# Designing a helical minibinder against CusF

The surface of CusF that this binder covers is made of β-strands and neighbouring loops, where arginine side chains lie near methionines and a tyrosine. CusF is a copper and silver efflux protein from Gammaproteobacteria, and the binder is an 82-residue minibinder that meets it with two helices. All structures and binding effects here are model predictions, so experiments might show something different.

Target sequence: MVKTSSLAAWGLGLWLAAGTVWAGDAGQALSEGEIRRIDADSQRITLRHGPIENLGMAPMTMRFTLVDGASLEGLAVGDLVRFRAEQRDGAYVVSELQRAD

Starting binder: SDDDEEDIRMVLDFVNNLIQNGGQPSSREFFRRVYQFVRQQNVSPRTIRRLRKAFQSSLQRHGSKIDEDTLKRFVRYLYSLQ

Here is the predicted structure of the unmutated complex.
Amino acid sequence: MVKTSSLAAWGLGLWLAAGTVWAGDAGQALSEGEIRRIDADSQRITLRHGPIENLGMAPMTMRFTLVDGASLEGLAVGDLVRFRAEQRDGAYVVSELQRAD
Amino acid sequence: SDDDEEDIRMVLDFVNNLIQNGGQPSSREFFRRVYQFVRQQNVSPRTIRRLRKAFQSSLQRHGSKIDEDTLKRFVRYLYSLQ
């Protein structure tokens, strides 16, 4: 039985080279982080995040403002998340945010 | 306060990022980037004043251009504020 899909049951060598390579999964992968603080009144979140490639940022902890309908619903301090960060008008914002289970 | 400690840690992380990845900016450009980041993060006015004081002290000792020793002293000063 195959975990991620039954479709990957054959052709092991080729799938390892092609299927695990960046092209199938990432495109522009979401960044990852841990929620350190939630400020619901201002719609801000403090993330201890890994690399953010589209911003050229190494791992650090910083605040983001939620935009574009990104929601704090169901999220709590300590949760691991995947997110998309951008810089708009001199501010760091998160436009996509989801728990990383 | 706990908010001040978080602000200081955040600024230290950004400074370390600049030192490792920043391409050796001039003193003026380095501190401009740090102040821009601090403003974008809504760091408390108290923490901004402490950072400004540290910055001015570092520049008084070594003039207008930043060098490695000035960066080390600035980083050590920021660590002493936590």

On the binder's helix 1, Asp3 and Asp7 form salt bridges with target Arg37 and Arg63, while Met10, Asp13 and Asn17 rest on target Met62, Met60 and Ala58, respectively. Helix 2 contributes Phe37, Gln40 and Gln41. Each mutant carries substitutions in the binder and is compared with the reference, the best design up to that point.

## Helix 2 and the target's strands

Mutant 1 combines E6D, F14H and Q41A, and is a poorer predicted binder than the starting design. In the reference, binder Glu6 and Phe14 only graze the target, whereas Gln41 lies against target Met62 and Arg63 and hydrogen-bonds with the latter. Alanine lacks glutamine's reach and amide group, which may matter, but the mutant has no reliable pose to inspect.

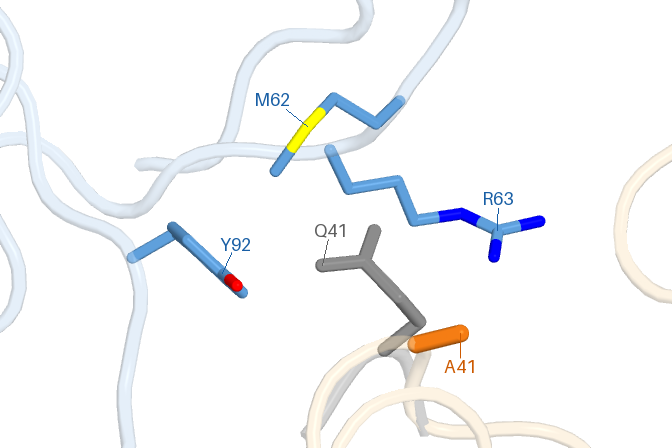
Q41A near target Met62, Arg63 and Tyr92, with the mutant laid onto the earlier pose; the old side chain is gray, the new one orange and target residues blue. Throughout, dashed lines are the polar contacts of just the one model drawn; only those that persist from model to model count as bonds in the text.

With F14L, N17W and Q41F, mutant 2 is also a poorer predicted binder. It cannot be placed confidently either. A phenyl ring at binder position 41 supplies bulk without side-chain hydrogen bonding, although the large tryptophan introduced near target Ala58 could equally be responsible.

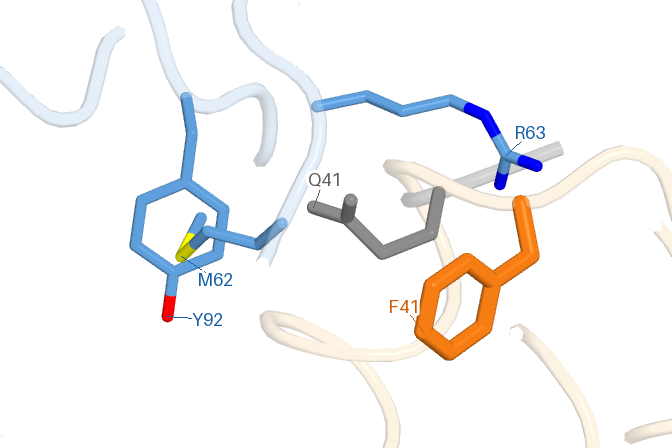
Q41F near target Met62, Arg63 and Tyr92, with the mutant laid onto the earlier pose.

D3R and Q40E together give a far better predicted binder. Binder Gln40 touched target Gly90 and hydrogen-bonded to its backbone; Glu40 instead sits against target Ala91 and Tyr92 and bonds to the Tyr92 backbone. Binder Asn21 gains a hydrogen bond to the backbone of target Gly56. Binder Arg3 exchanges a salt bridge for packing against target Arg37, despite the like charges of Arg37 and Arg63 nearby. The new contacts may outweigh that repulsion, though neither substitution is tested alone. Mutant 3 becomes the reference.

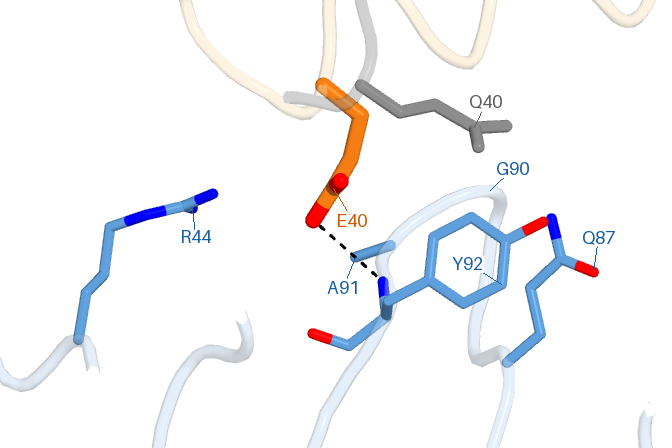
Q40E with target Arg44, Gln87, Gly90, Ala91 and Tyr92.

## Helix 1, from the arginines to the methionine loop

Mutant 4, carrying R3E and N17S, is a much poorer predicted binder. Binder Glu3 makes a salt bridge with target Arg37, and Asp13 gains a bond to the backbone of target Thr61. However, the short Ser17 only brushes target Ala58, where Asn17 lay against Met57, and binder Asn21 loses its hydrogen bond. Pairing charges at one end of the helix may not compensate for a looser other end.

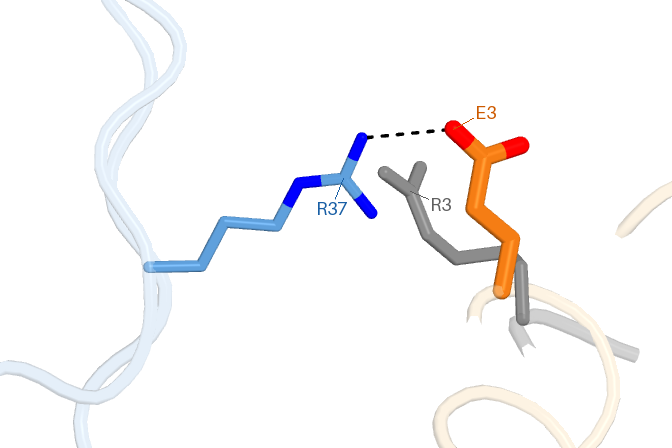
R3E beside target Arg37, with the old binder laid onto the new pose.

The combination of E6M, D7T and F37Y makes a far poorer predicted binder. No dependable pose emerges. It removes the acids that paired with target Arg37 and Arg63, and adds a hydroxyl to the binder ring resting on target Met60, Met62 and Tyr92. Either lost charge pairing or a polar group in a greasy site could be costly.

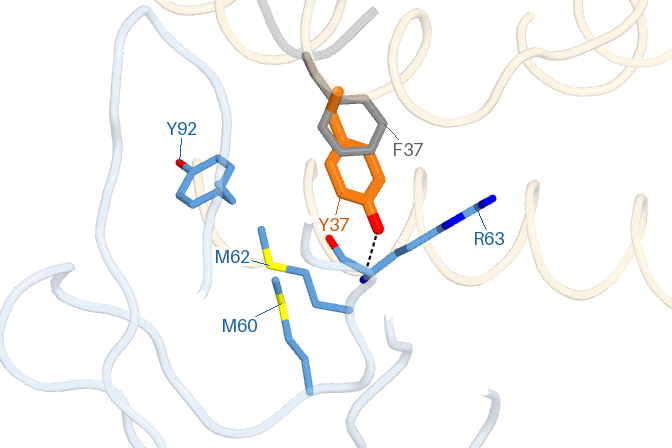
F37Y with target Met60, Met62, Arg63 and Tyr92.

Mutant 6 pairs V15I with N17F and is a poorer predicted binder. Binder position 15 makes no lasting target contact with either side chain. Phe17 touches target Gly56 as well as Met57, but the binder loses the Glu6 salt bridge, the contact of Phe14 with Met57 and the Asn21 hydrogen bond.

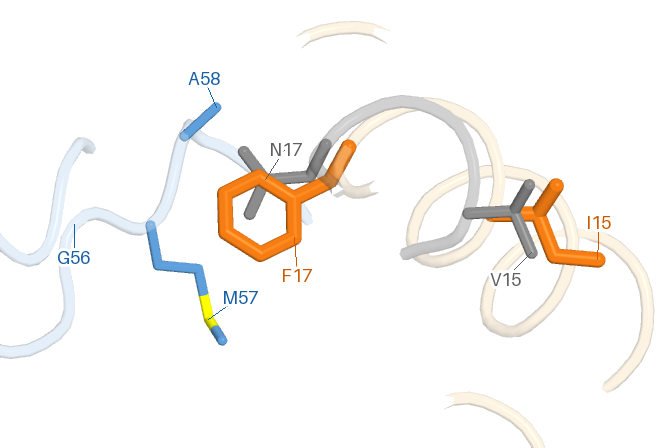
N17F and V15I with target Gly56, Met57 and Ala58.

Mutant 7 pairs M10I with N17F and is a better predicted binder. Binder Met10 touched only target Met62, whereas the branched Ile10 meets Thr61, Met62 and Arg63. Phe17 now spreads over target Gly56, Met57, Ala58 and Met60, a suitable bed for a nonpolar ring. Binder Glu6 adds packing on target Arg37 and Thr46 and a hydrogen bond to Thr46, although the Phe14 and Asn21 contacts are again lost.

Mutants 6 and 7 share N17F, so their different outcomes trace to the accompanying substitutions. Ile10 may seat the helix so that the ring fits more fully, or Ile15 may hinder it. Mutant 7 is the new reference.

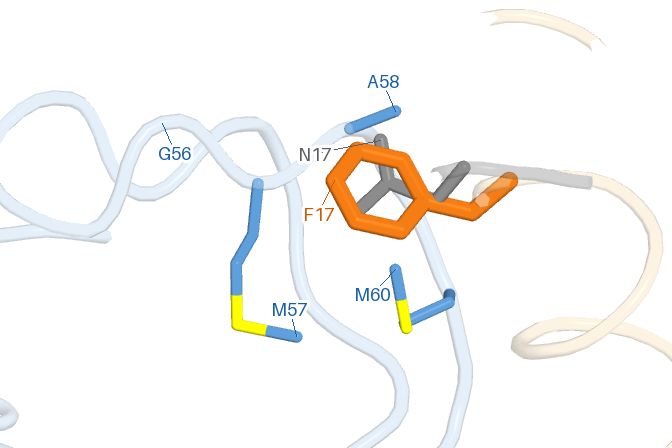
N17F with target Gly56, Met57, Ala58 and Met60.

## Contacts around target Tyr92 and Thr46

E6D with E40Y yields a much poorer predicted binder. Binder Glu6 reached target Arg37, Thr46 and Arg63; aspartate, one methylene shorter, pairs with Arg36 instead. Binder Tyr40 keeps the contact with target Ala91 and a hydrogen bond from its own backbone to target Arg44, but loses both the packing and the bond to Tyr92. Both helices thus give up contacts.

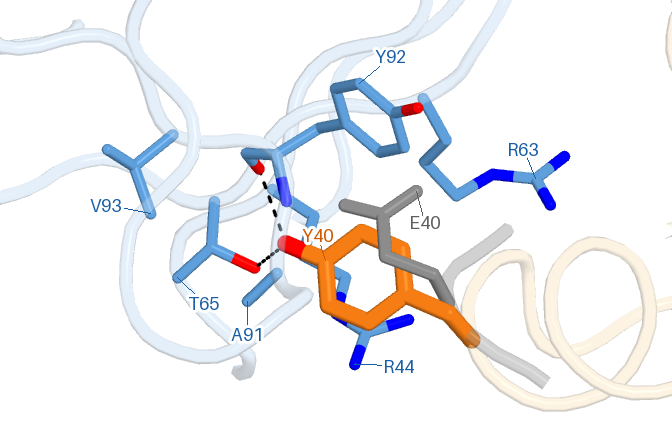
E40Y with target Arg44, Arg63, Thr65, Ala91, Tyr92 and Val93, the old binder laid onto the new pose.

Mutant 9 carries F17H, F37W and E40D, and is a far poorer predicted binder. The smaller, more polar His17 retains only Met60 from the target loop. Binder Trp37 adds a contact with target Met57, but Asp40 loses Ala91 and Tyr92, and Arg3 leaves target Arg63. Aspartate preserves the charge at position 40, so its lost contacts suggest that length matters there.

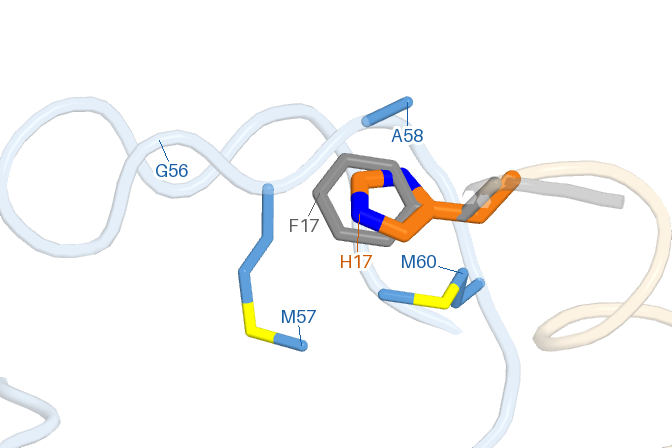
F17H with target Gly56, Met57, Ala58 and Met60.

A much poorer predicted binder results from R3L and E40Q. Binder Leu3 stays on target Arg37 but leaves Arg63, so relieving the like-charge contact brings no net gain in this pairing. Gln40 still bonds to the backbone of target Tyr92, yet loses its packing there and its backbone bond to Arg44. Binder Glu6 also loses its packing and its hydrogen bond to target Thr46.

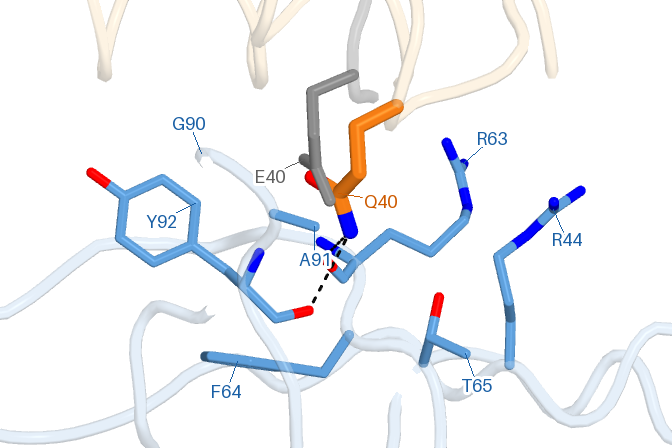
E40Q with target Arg44, Arg63, Phe64, Thr65, Gly90, Ala91 and Tyr92.

## The binder away from the contact surface

L12A, N16L and S64G produce a better predicted binder. None of these binder positions touches the target steadily, before or after, so contacts do not explain the gain. Alanine and leucine favor helices more than asparagine does, and glycine suits many loops, so an effect on the binder's own fold is plausible. Mutant 11 takes over as the reference.

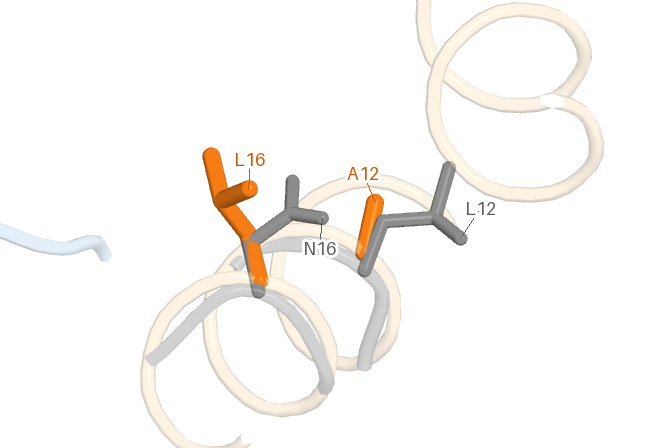
L12A and N16L, with no target residue close enough to be drawn.

## The hydrophobic patch and its polar rim

Mutant 12, with E6T, F14R and F17M, is a far poorer predicted binder. Binder Thr6 still touches target Thr46 but has no charge to pair with the arginines. Arg14 gains packing on target Met60, while the flexible Met17 keeps only that residue from the patch the ring covered. Binder Arg3 also loses its packing on target Arg63.

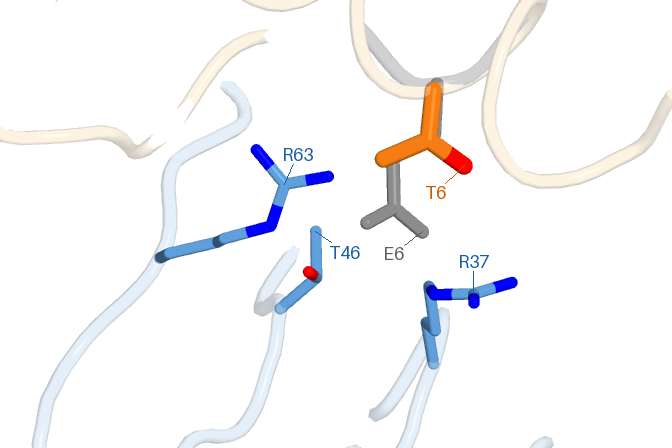
E6T with target Arg37, Thr46 and Arg63, the old binder laid onto the new pose.

Combining F17K and E40N likewise gives a much poorer predicted binder. Binder Lys17 lies along target Ala58 and Met60 and bonds to the Pro59 backbone, but abandons Gly56 and Met57. Asn40 still touches target Tyr92, yet bonds to the Gly90 backbone in place of Tyr92 and Arg44. The new hydrogen bonds apparently cannot replace what is lost.

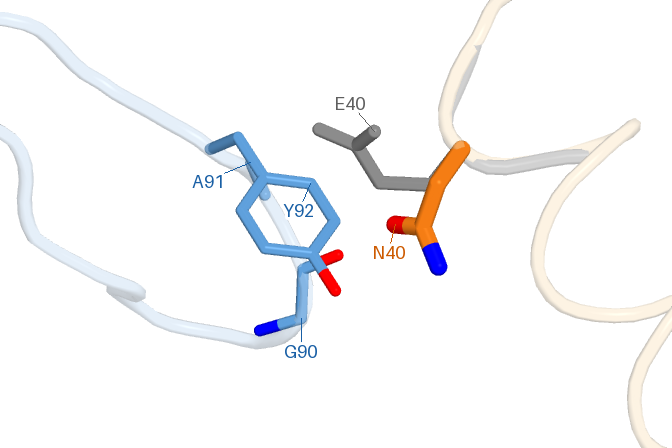
E40N with target Gly90, Ala91 and Tyr92, the old binder laid onto the new pose.

The D2W, R3E and Q41E mutant is a far poorer predicted binder. Its position on the target is uncertain. Binder Asp2 scarcely touched target Arg37, while Arg3 and Gln41 both contacted Arg63. Acids might seem suited to an arginine, but glutamate lacks the amide donor with which glutamine can bond to a backbone carbonyl. That is only one possible cause among these changes.

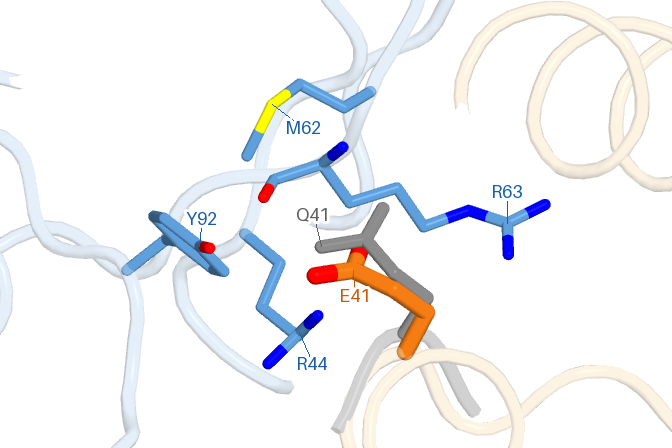
Q41E near target Arg44, Met62, Arg63 and Tyr92, with the mutant laid onto the earlier pose.

R9N and D13A make mutant 15 a much poorer predicted binder. Binder Arg9 lay against target Thr61, and the shorter Asn9 makes no steady contact. Ala13 keeps target Met60 but loses the aspartate's bond to the Thr61 backbone. Binder Phe17 also leaves target Ala58 and Met60, and Gln41 leaves Met62, suggesting that this polar pair helps position its neighbours.

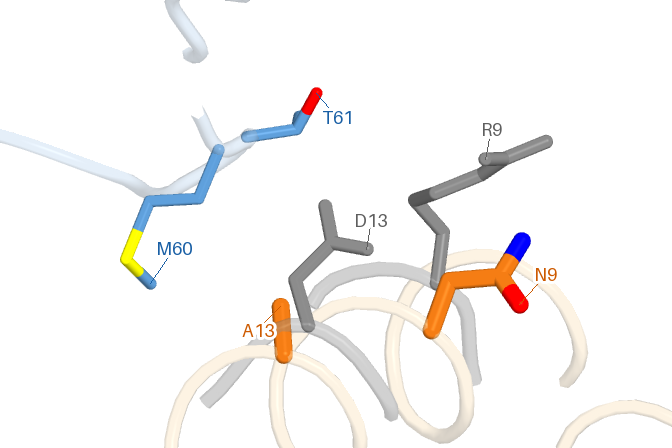
D13A and R9N with target Met60 and Thr61.

With E6D and E40W, mutant 16 is a far poorer predicted binder. Binder Asp6 again trades the glutamate's network for a salt bridge to target Arg36. Trp40 rests on target Gly90 and Tyr92 but makes neither of the hydrogen bonds of Glu40, so aromatic bulk seems an inadequate replacement.

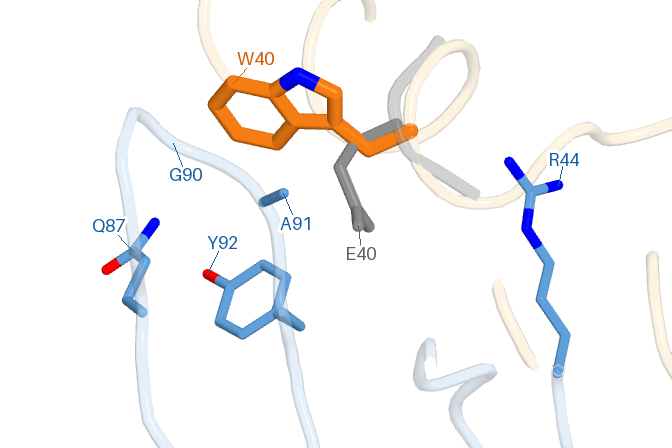
E40W with target Arg44, Gln87, Gly90, Ala91 and Tyr92.

## Side-chain length along helix 1

D2S together with D13E gives a poorer predicted binder. Binder Ser2 gains a hydrogen bond to target Arg37, and Glu13 keeps the aspartate's contacts while adding another bond to target Thr61. The contacts do not account for this outcome, and extra hydrogen bonds are evidently no guarantee of improvement.

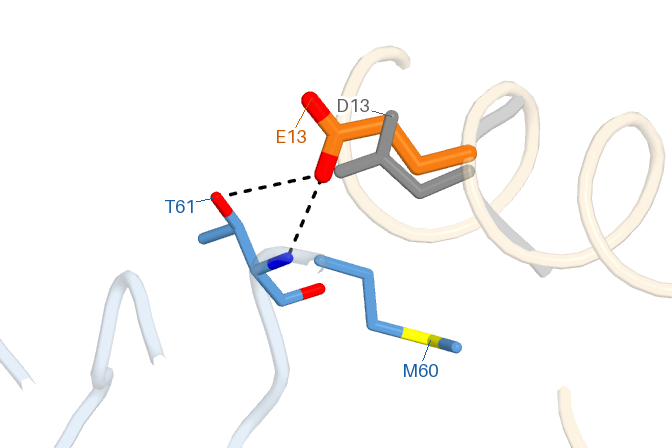
D13E with target Met60 and Thr61.

Mutant 18 carries E6D, F14T and F17Y, and is a much poorer predicted binder. The pose shifts, with binder Asp6 turning to target Arg36 and Asp7 switching from Arg63 to Arg37. Binder Arg3 and Arg9 end up near like charges, target Arg37 and Arg48. Thr14 only skims target Met60, and Tyr17 holds Met57 and Met60 but loses Gly56 and Ala58. With the whole binder displaced, no single substitution can be blamed.

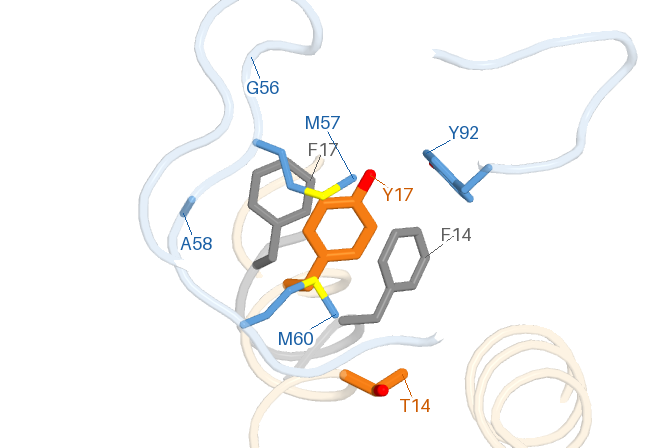
F17Y and F14T with target Gly56, Met57, Ala58, Met60 and Tyr92.

E6D paired with F14L makes a poorer predicted binder. Binder Leu14 sits more firmly on target Met60 than phenylalanine did. Asp6 touches target Thr46 without hydrogen-bonding to it, and pairs with Arg36 in place of Arg37 and Arg63. Binder Arg3 and Ile10 lose their packing on target Arg63 and Met62, respectively. The recurring switch to Arg36 suggests that aspartate is too short to sustain the glutamate's network.

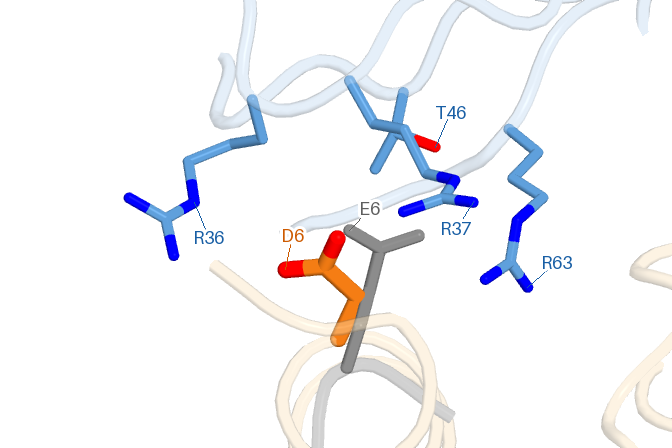
E6D with target Arg36, Arg37, Thr46 and Arg63.

## The interface as a whole

The best design is mutant 11, which accumulates D3R, M10I, L12A, N16L, N17F, Q40E and S64G. It is a far better predicted binder than the starting design, and its interface is modelled with confidence.

Final binder: SDRDEEDIRIVADFVLFLIQNGGQPSSREFFRRVYQFVREQNVSPRTIRRLRKAFQSSLQRHGGKIDEDTLKRFVRYLYSLQ

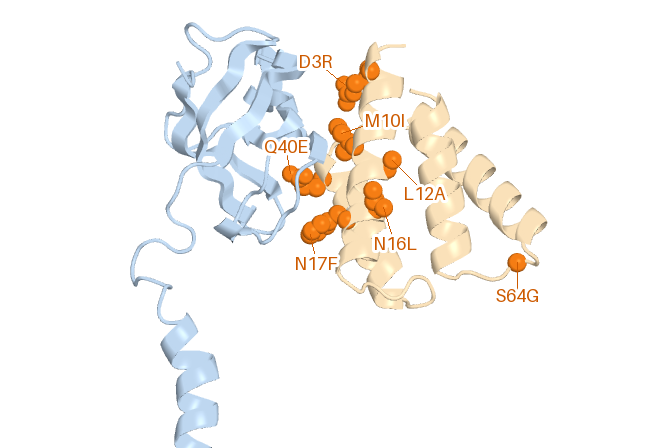
The final complex, with the target pale blue, the binder pale orange and the side chains that differ from the start as orange spheres.

Every mutant changes several residues, so the preferences of individual positions remain inferences. Across the target's methionine-rich patch, the predictions favor nonpolar binder side chains: Ile10 against Thr61, Met62 and Arg63, Phe17 over Gly56, Met57, Ala58 and Met60, and Phe37 against Met62 and Tyr92. Phe17 succeeds here only in the company of Ile10.

Around that patch, they favor polar side chains of the right length. Binder Glu6 bridges target Arg37, Arg63 and Thr46, with Asp7 also pairing with Arg63. Binder Arg9 and Asp13 hold target Thr61, while Glu40 and Gln41 bond to the backbone of target Tyr92 and Arg63, respectively. Binder Arg3 is accommodated against target Arg63 despite their shared charge.

The predictions argue against shortening or neutralizing binder Glu6, replacing Glu40 with a shorter, uncharged or aromatic residue, giving up Gln41, or exchanging Phe17 for something more polar or flexible. They also discourage adding acids merely because CusF displays arginines, since the favored designs match its shape and backbone groups as well as its charge.